Researcher: The binder covers a largely helical surface of RPAC2, a subunit of DNA-directed RNA polymerases I and III, here from Pterygota.

The target sequence, possibly a single domain, is: MKISELPGDEESGLTCRTYVFQDESHTLGNALKCIINRYDDVDFCGYTVPHPAESKMHFRIQTKETPALEVLKRGLKDLQKVCDHTIDLFEKEVKEFNKT

The starting 85-residue minibinder is: SMDDKQMYKLFAMAVLVLLAQEGKDATNDFIAGLIIILFKKFRAKAKSEAEAKKIKEHEDKILKILSKTKDQKEFEKVLRQKINS

Here is the predicted structure of the unmutated complex.
């Protein structure tokens, strides 16, 4: 996953940033937006796909005090946690079945 | 060792475990996104293209159920019925 920061947000401070995700679209955008909007310190979180043919997503985070980058990192980590426990349990069950 | 029916039930159980971590009243769009991301991770662990294709087929069946249900509660009920059948 390739993520960069969109230029031009320097005057907004650290609480308002837009990130560019390569090779991502509405699937990740919706899931990550929903997770991040649950956080108490987030005023706005949303995304756009500005040119569908380019497979890029622009992801905006605006917070009260927490740096937007830290909120992005937490959101991605929380999304990963949701999946990792589930995958670990699934793999254990497959191994137990295959032992027979 | 596991046939397709057993694997489908196990994937359906994985989706229920995934949703239990997210609480209640998630929108179908959010649920779809989580399922797609989870199955992307399952396919990344596949040892062959044939295995990855089968995992995608299971994902598609589960997403089809989601598209036919109105909310998270109904979706989970249908999945539990599939697991227990």
């Amino acid at each position: 996953m390739k993520i960069s920061e969109l230029p031009g947000d320097e005057e907004s401070g650290l609480t308002c940033r837009t990130y560019v995700f390569q090779d991502e679209s509405h699937t990740l955008g919706n899931a990550l937006k929903c997770i991040i909007n649950r956080y108490d310190d987030v005023d706005f979180c949303g995304y756009t796909v500005p040119h569908p043919a380019e497979s890029k997503m622009h992801f905006r985070i605006q917070t009260k005090e927490t740096p937007a980058l830290e909120v992005l990192k937490r959101g991605l980590k929380d999304l990963q946690k949701v999946c990792d426990h589930t995958i670990d349990l699934f793999e254990k069950e497959v191994k137990e079945f295959n032992k027979t | 060792s596991m046939d397709d029916k057993q694997m489908y039930k196990l994937f359906a159980m994985a989706v229920l475990v995934l949703l239990a971590q997210e609480g209640k009243d998630a929108t179908n769009d959010f649920i779809a996104g989580l399922i797609i991301i989870l199955f992307k991770k399952f396919r990344a662990k596949a040892k062959s293209e044939a295995e990855a294709k089968k995992i995608k087929e299971h994902e598609d069946k589960i997403l089809k159920i989601l598209s036919k249900t109105k909310d998270q509660k109904e979706f989970e009920k249908v999945l539990r019925q599939k697991i227990n059948s």

How do they meet?

Modeller: Binder helix 1 follows the target from V82 to F97. Helix 2 shares that surface and also covers the target's stretch from T27 to R38. All structures and effects on binding in this ranked series of variants are computed, not measured.

Researcher: What does the binder mutation D3Y do?

Modeller: D3, in helix 1, has no steady contact with the target. Predicted binding is unchanged, so the start remains the working design. The tyrosine finds no lasting partner either.

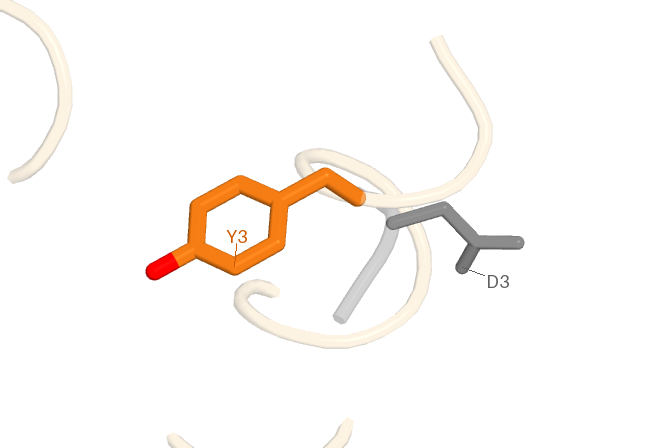
D3Y is shown with no target residue near enough to draw; close-ups have the old side chain gray, the new one orange and target residues blue. Dashes in these pictures mark polar contacts in a single prediction; the discussion ignores those that don't recur across predictions.

Researcher: And M7Q, a turn along?

Modeller: M7 only grazes target F90. The mutation leaves predicted binding unchanged and is not kept. Glutamine makes no steady contact, and there is probably little to lose here.

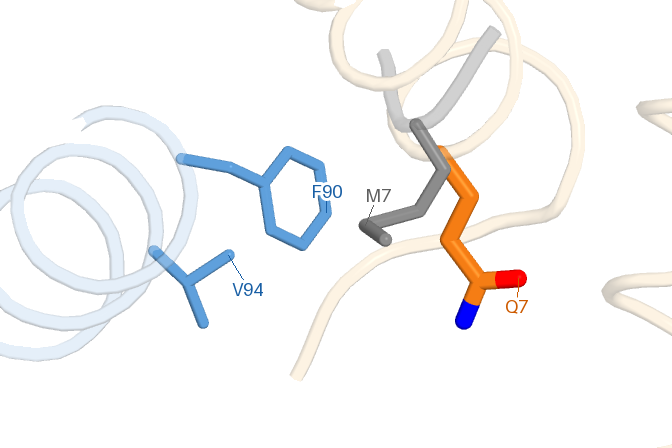
M7Q is shown with target F90 and V94.

Researcher: What about F30L, in helix 2?

Modeller: F30 lies against target A31, C34, I35 and R38. Leucine is predicted to diminish binding, so F30 stays. The complex cannot be modelled with confidence, so it is only a guess that the smaller side chain covers this patch poorly.

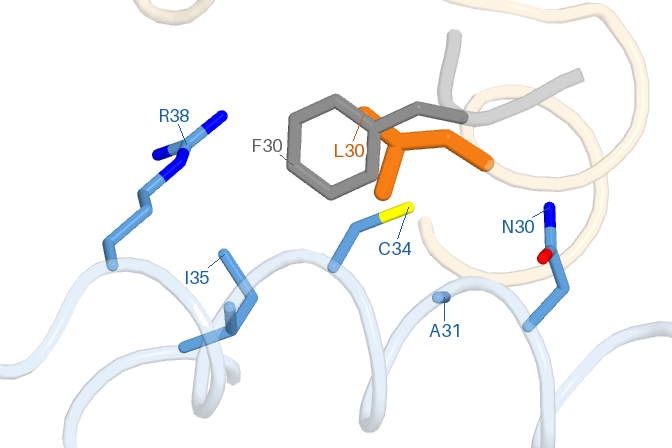
F30L is shown with target N30, A31, C34, I35 and R38.

Researcher: How does L38Y fare?

Modeller: L38, in helix 2, nestles against target C83, T86 and I87. Predicted binding is reduced, and leucine stays. The variant's placement is too uncertain to read contacts from, but a bulky ring with a hydroxyl may not fit this site.

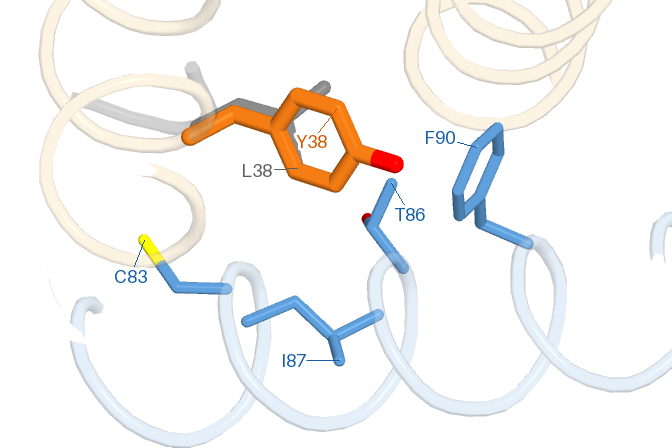
L38Y is shown with target C83, T86, I87 and F90.

Researcher: What happens with E22I?

Modeller: E22, in helix 1, forms a salt bridge with target R38 and touches V82. Predicted binding is greatly improved, and E22I enters the working design. A backbone hydrogen bond to R38 replaces the salt bridge, and binder I37 gains contact with target T27. A nonpolar side chain may suit the neighbourhood of V82 better, though the contacts do not explain so large a gain.

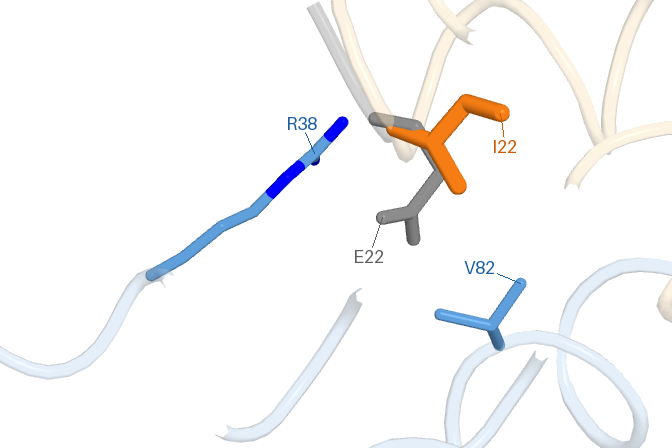
E22I is shown with target R38 and V82.

Researcher: And D3Y/M13K together?

Modeller: Neither D3 nor M13, both in helix 1, holds a steady target contact. The pair is predicted to boost binding and is carried forward. Y3 rests on target F97, while K13 brushes target E93. Binder M7 and L10 also reach F97 and binder A14 meets target F90, as binder M2 loses its contacts. Helix 1 may sit better overall. D3Y alone is neutral in the starting design, but M13K is not tried alone, so the credit stays with the pair.

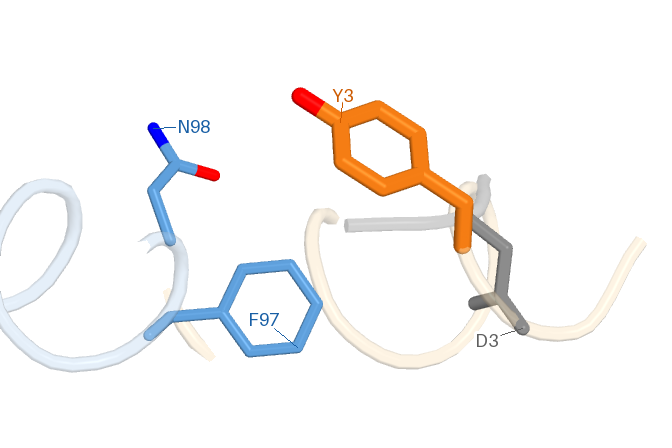
D3Y is shown with target F97 and N98.

Researcher: What does A26R do in the loop?

Modeller: A26 makes only glancing contact with target R38. Predicted binding is unchanged, so alanine stays. The arginine hydrogen-bonds to the backbone of target C34 and lies against R38, where repulsion between like charges may cancel the benefit.

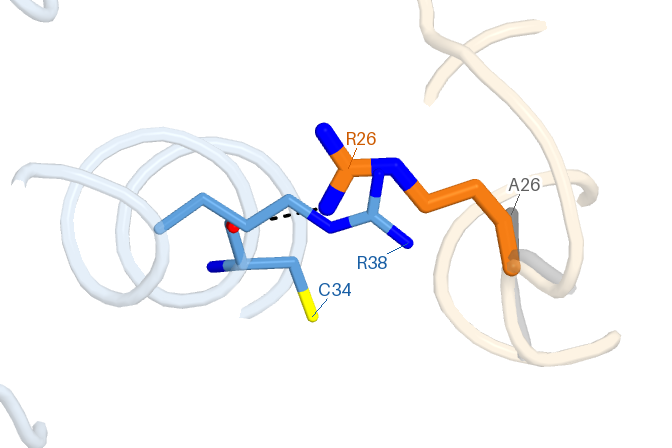
A26R is shown with target C34 and R38.

Researcher: How about Q21Y?

Modeller: Q21, in helix 1, touches target V82 and H85 and hydrogen-bonds to T86 and the V82 backbone. This step sharply reduces predicted binding and is dropped. Tyrosine still touches V82 and H85 but makes neither hydrogen bond. Its large, rigid ring may be hard to accommodate.

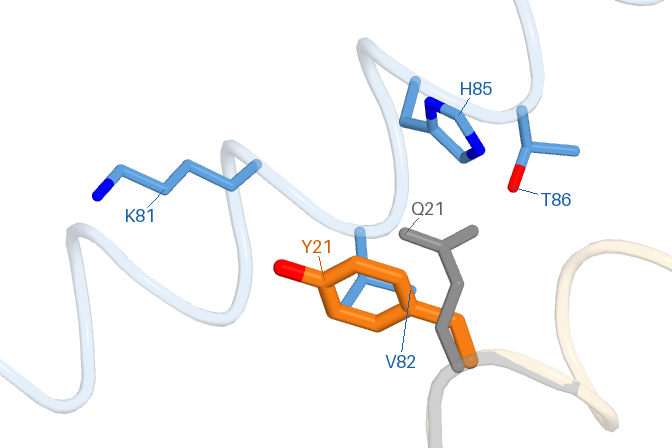
Q21Y is shown with target K81, V82, H85 and T86.

Researcher: What comes of F30E?

Modeller: F30 starts out on the target patch around A31, C34 and I35. Glutamate is predicted to boost binding greatly and joins the working design. It lies along target N30, K33 and C34, forming a salt bridge with K33. Among other shifts, binder L34 gains contact with target A31, and binder I22 with target V82. The charge pair, which neither phenylalanine nor leucine can offer, is a likely reason for the gain.

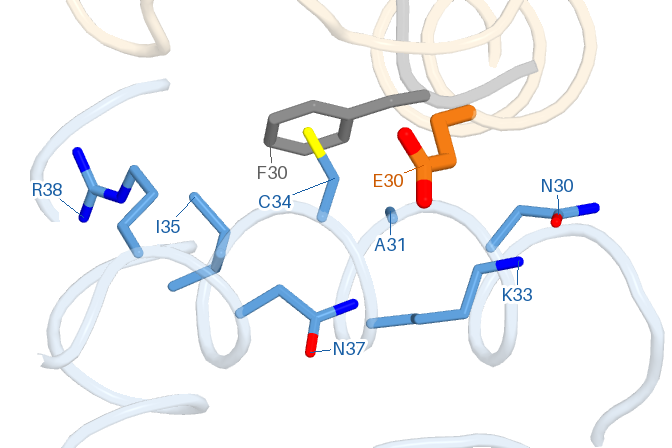
F30E is shown with target residues including N30, A31, K33 and C34.

Researcher: And F11H, in helix 1?

Modeller: F11 leans on target F90. With histidine, predicted binding is unchanged, and F11 stays. The smaller, more polar ring still meets F90, which appears to be enough.

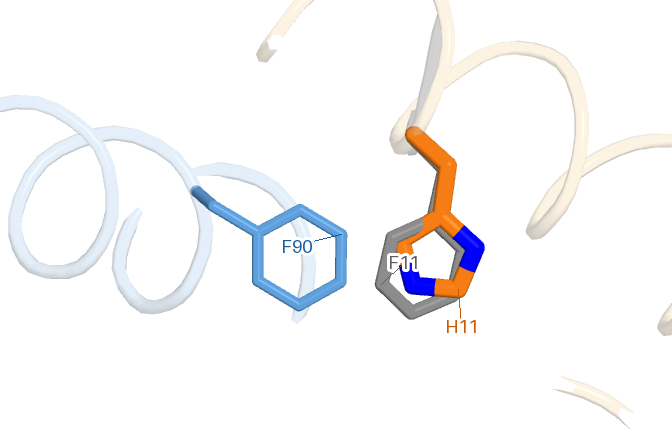
F11H is shown with target F90.

Researcher: What about F11Y?

Modeller: This adds a hydroxyl to the ring touching target F90. Predicted binding holds level, and the mutation is set aside. Tyrosine keeps that contact, and its hydroxyl seems to find no partner on the target.

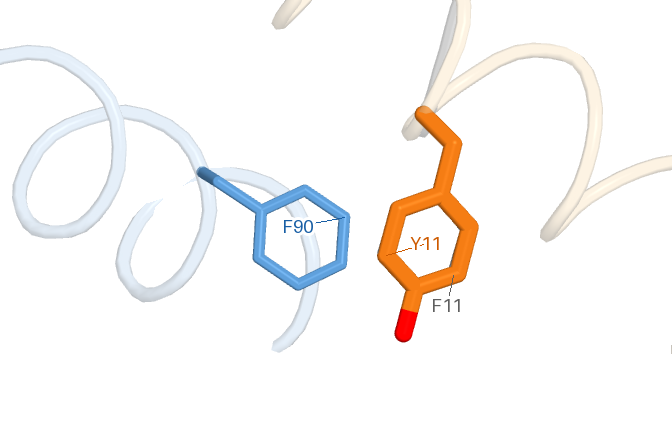
F11Y is shown with target F90.

Researcher: How does G33Q/K45R fare?

Modeller: Both sit in helix 2. G33 skims target T27 and A31, while K45 touches target I87 and forms a salt bridge with E91. Together the mutations are predicted to diminish binding, and neither is kept. R45 preserves the lysine's contacts, and Q33 hydrogen-bonds to T27 and touches target N30. However, binder I22, I37 and L38 lose contact with target V82, L28 and C83, respectively. Adding a side chain at 33 may push the helix outward, but neither mutation is tried separately.

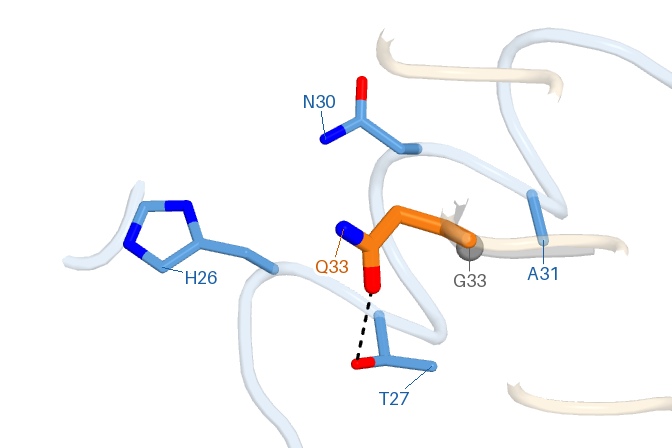
G33Q is shown with target H26, T27, N30 and A31.

Researcher: What does E30W do?

Modeller: E30 contacts target N30, K33 and C34 and pairs with the charge of K33. Predicted binding is greatly reduced, so glutamate stays. Tryptophan touches the same residues without the salt bridge, suggesting that charge matters more than bulk here.

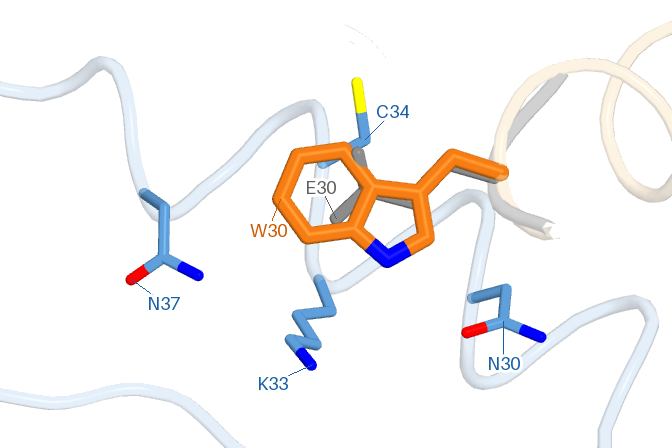
E30W is shown with target N30, K33, C34 and N37.

Researcher: And F11K?

Modeller: Here the ring against target F90 gives way to a flexible, charged chain. Predicted binding is unchanged, and the working design keeps F11. Lysine also rests on F90, probably through its hydrocarbon stretch, so a ring seems unnecessary.

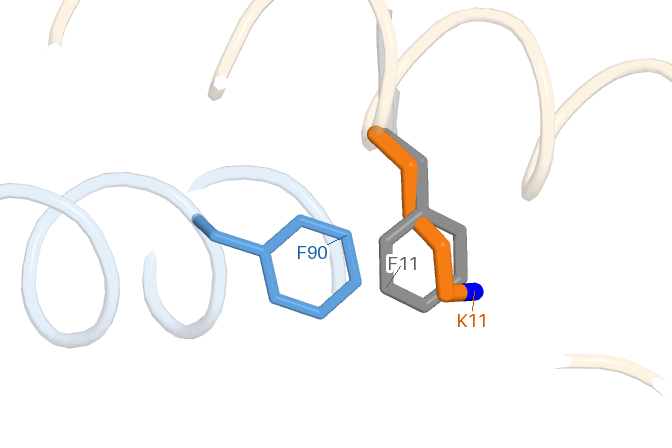
F11K is shown with target F90.

Researcher: What happens with Q21L?

Modeller: Q21 retains its contacts with target V82, H85 and T86, and now has a backbone hydrogen bond to target R38. The step leaves predicted binding unchanged and is not adopted. Leucine touches V82 and H85 but loses the hydrogen bonds. Elsewhere, binder I22 and K24 engage R38, and binder K41 forms a salt bridge with target D84, which may compensate. Lost hydrogen bonds alone therefore seem a poor explanation for Q21Y. Shape may matter more, although the two mutations are made in different working designs.

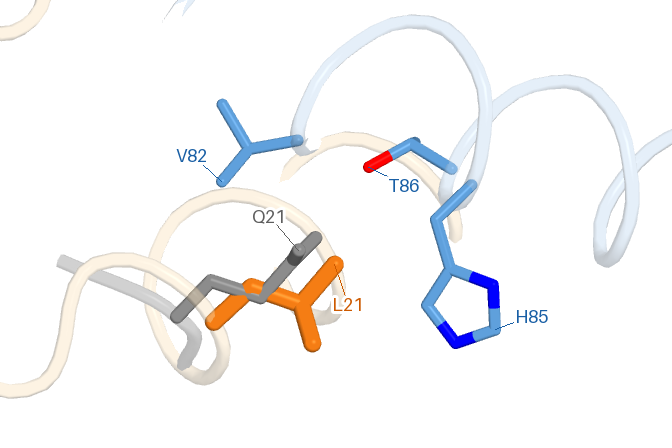
Q21L is shown with target V82, H85 and T86.

Researcher: How about F11W?

Modeller: This enlarges the ring that meets target F90. Predicted binding is about the same, so F11 remains. Tryptophan reaches only F90 too, and its extra surface apparently adds little.

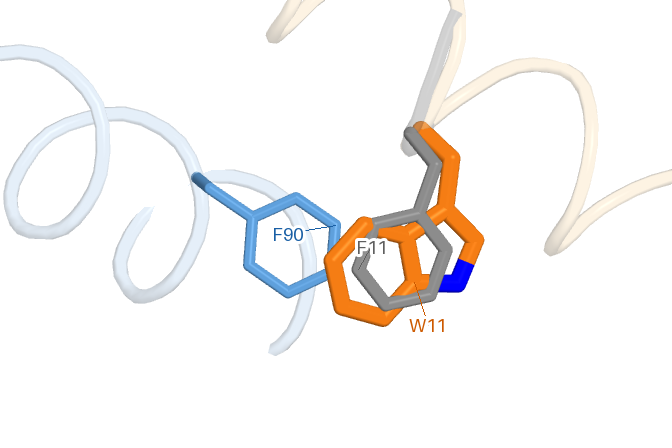
F11W is shown with target F90.

Researcher: Which design ranks best overall?

Modeller: The one carrying D3Y/M13K/E22I/F30E. Its predicted binding is greatly improved over the start, and its interface is modelled with confidence.

Its sequence is: SMYDKQMYKLFAKAVLVLLAQIGKDATNDEIAGLIIILFKKFRAKAKSEAEAKKIKEHEDKILKILSKTKDQKEFEKVLRQKINS

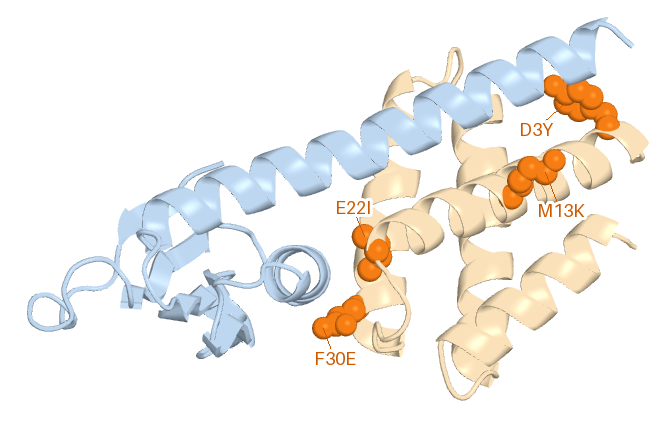
The whole final complex is shown with the target pale blue, the binder pale orange and the side chains that differ from the start as orange spheres.

Researcher: So what does this target want from a binder?

Modeller: The predictions favor a largely nonpolar interface with well-placed charge pairs. On binder helix 1, Y3 and Q6 cover target F97, L10 and A14 meet target F90, and L18 and I22 meet target V82. On helix 2, nonpolar L34, I36 and I37 cover the target between T27 and C34, while binder L38 and F42 lie along target C83 to F90. Many of these positions are never varied, so their roles rest on modelled contacts alone.

The clearest preference is for glutamate at binder position 30, facing target K33. Binder K13 and K45 also pair with target E93 and E91 in the final model. A salt bridge is not always the favored choice, however, since isoleucine ranks far above glutamate at binder position 22. Position 21 accepts glutamine or leucine, and position 11 accepts every side chain tried, each reaching target F90.

In the binder, the predictions argue against tyrosine at 21 or 38, leucine or tryptophan at 30, and the combination G33Q/K45R.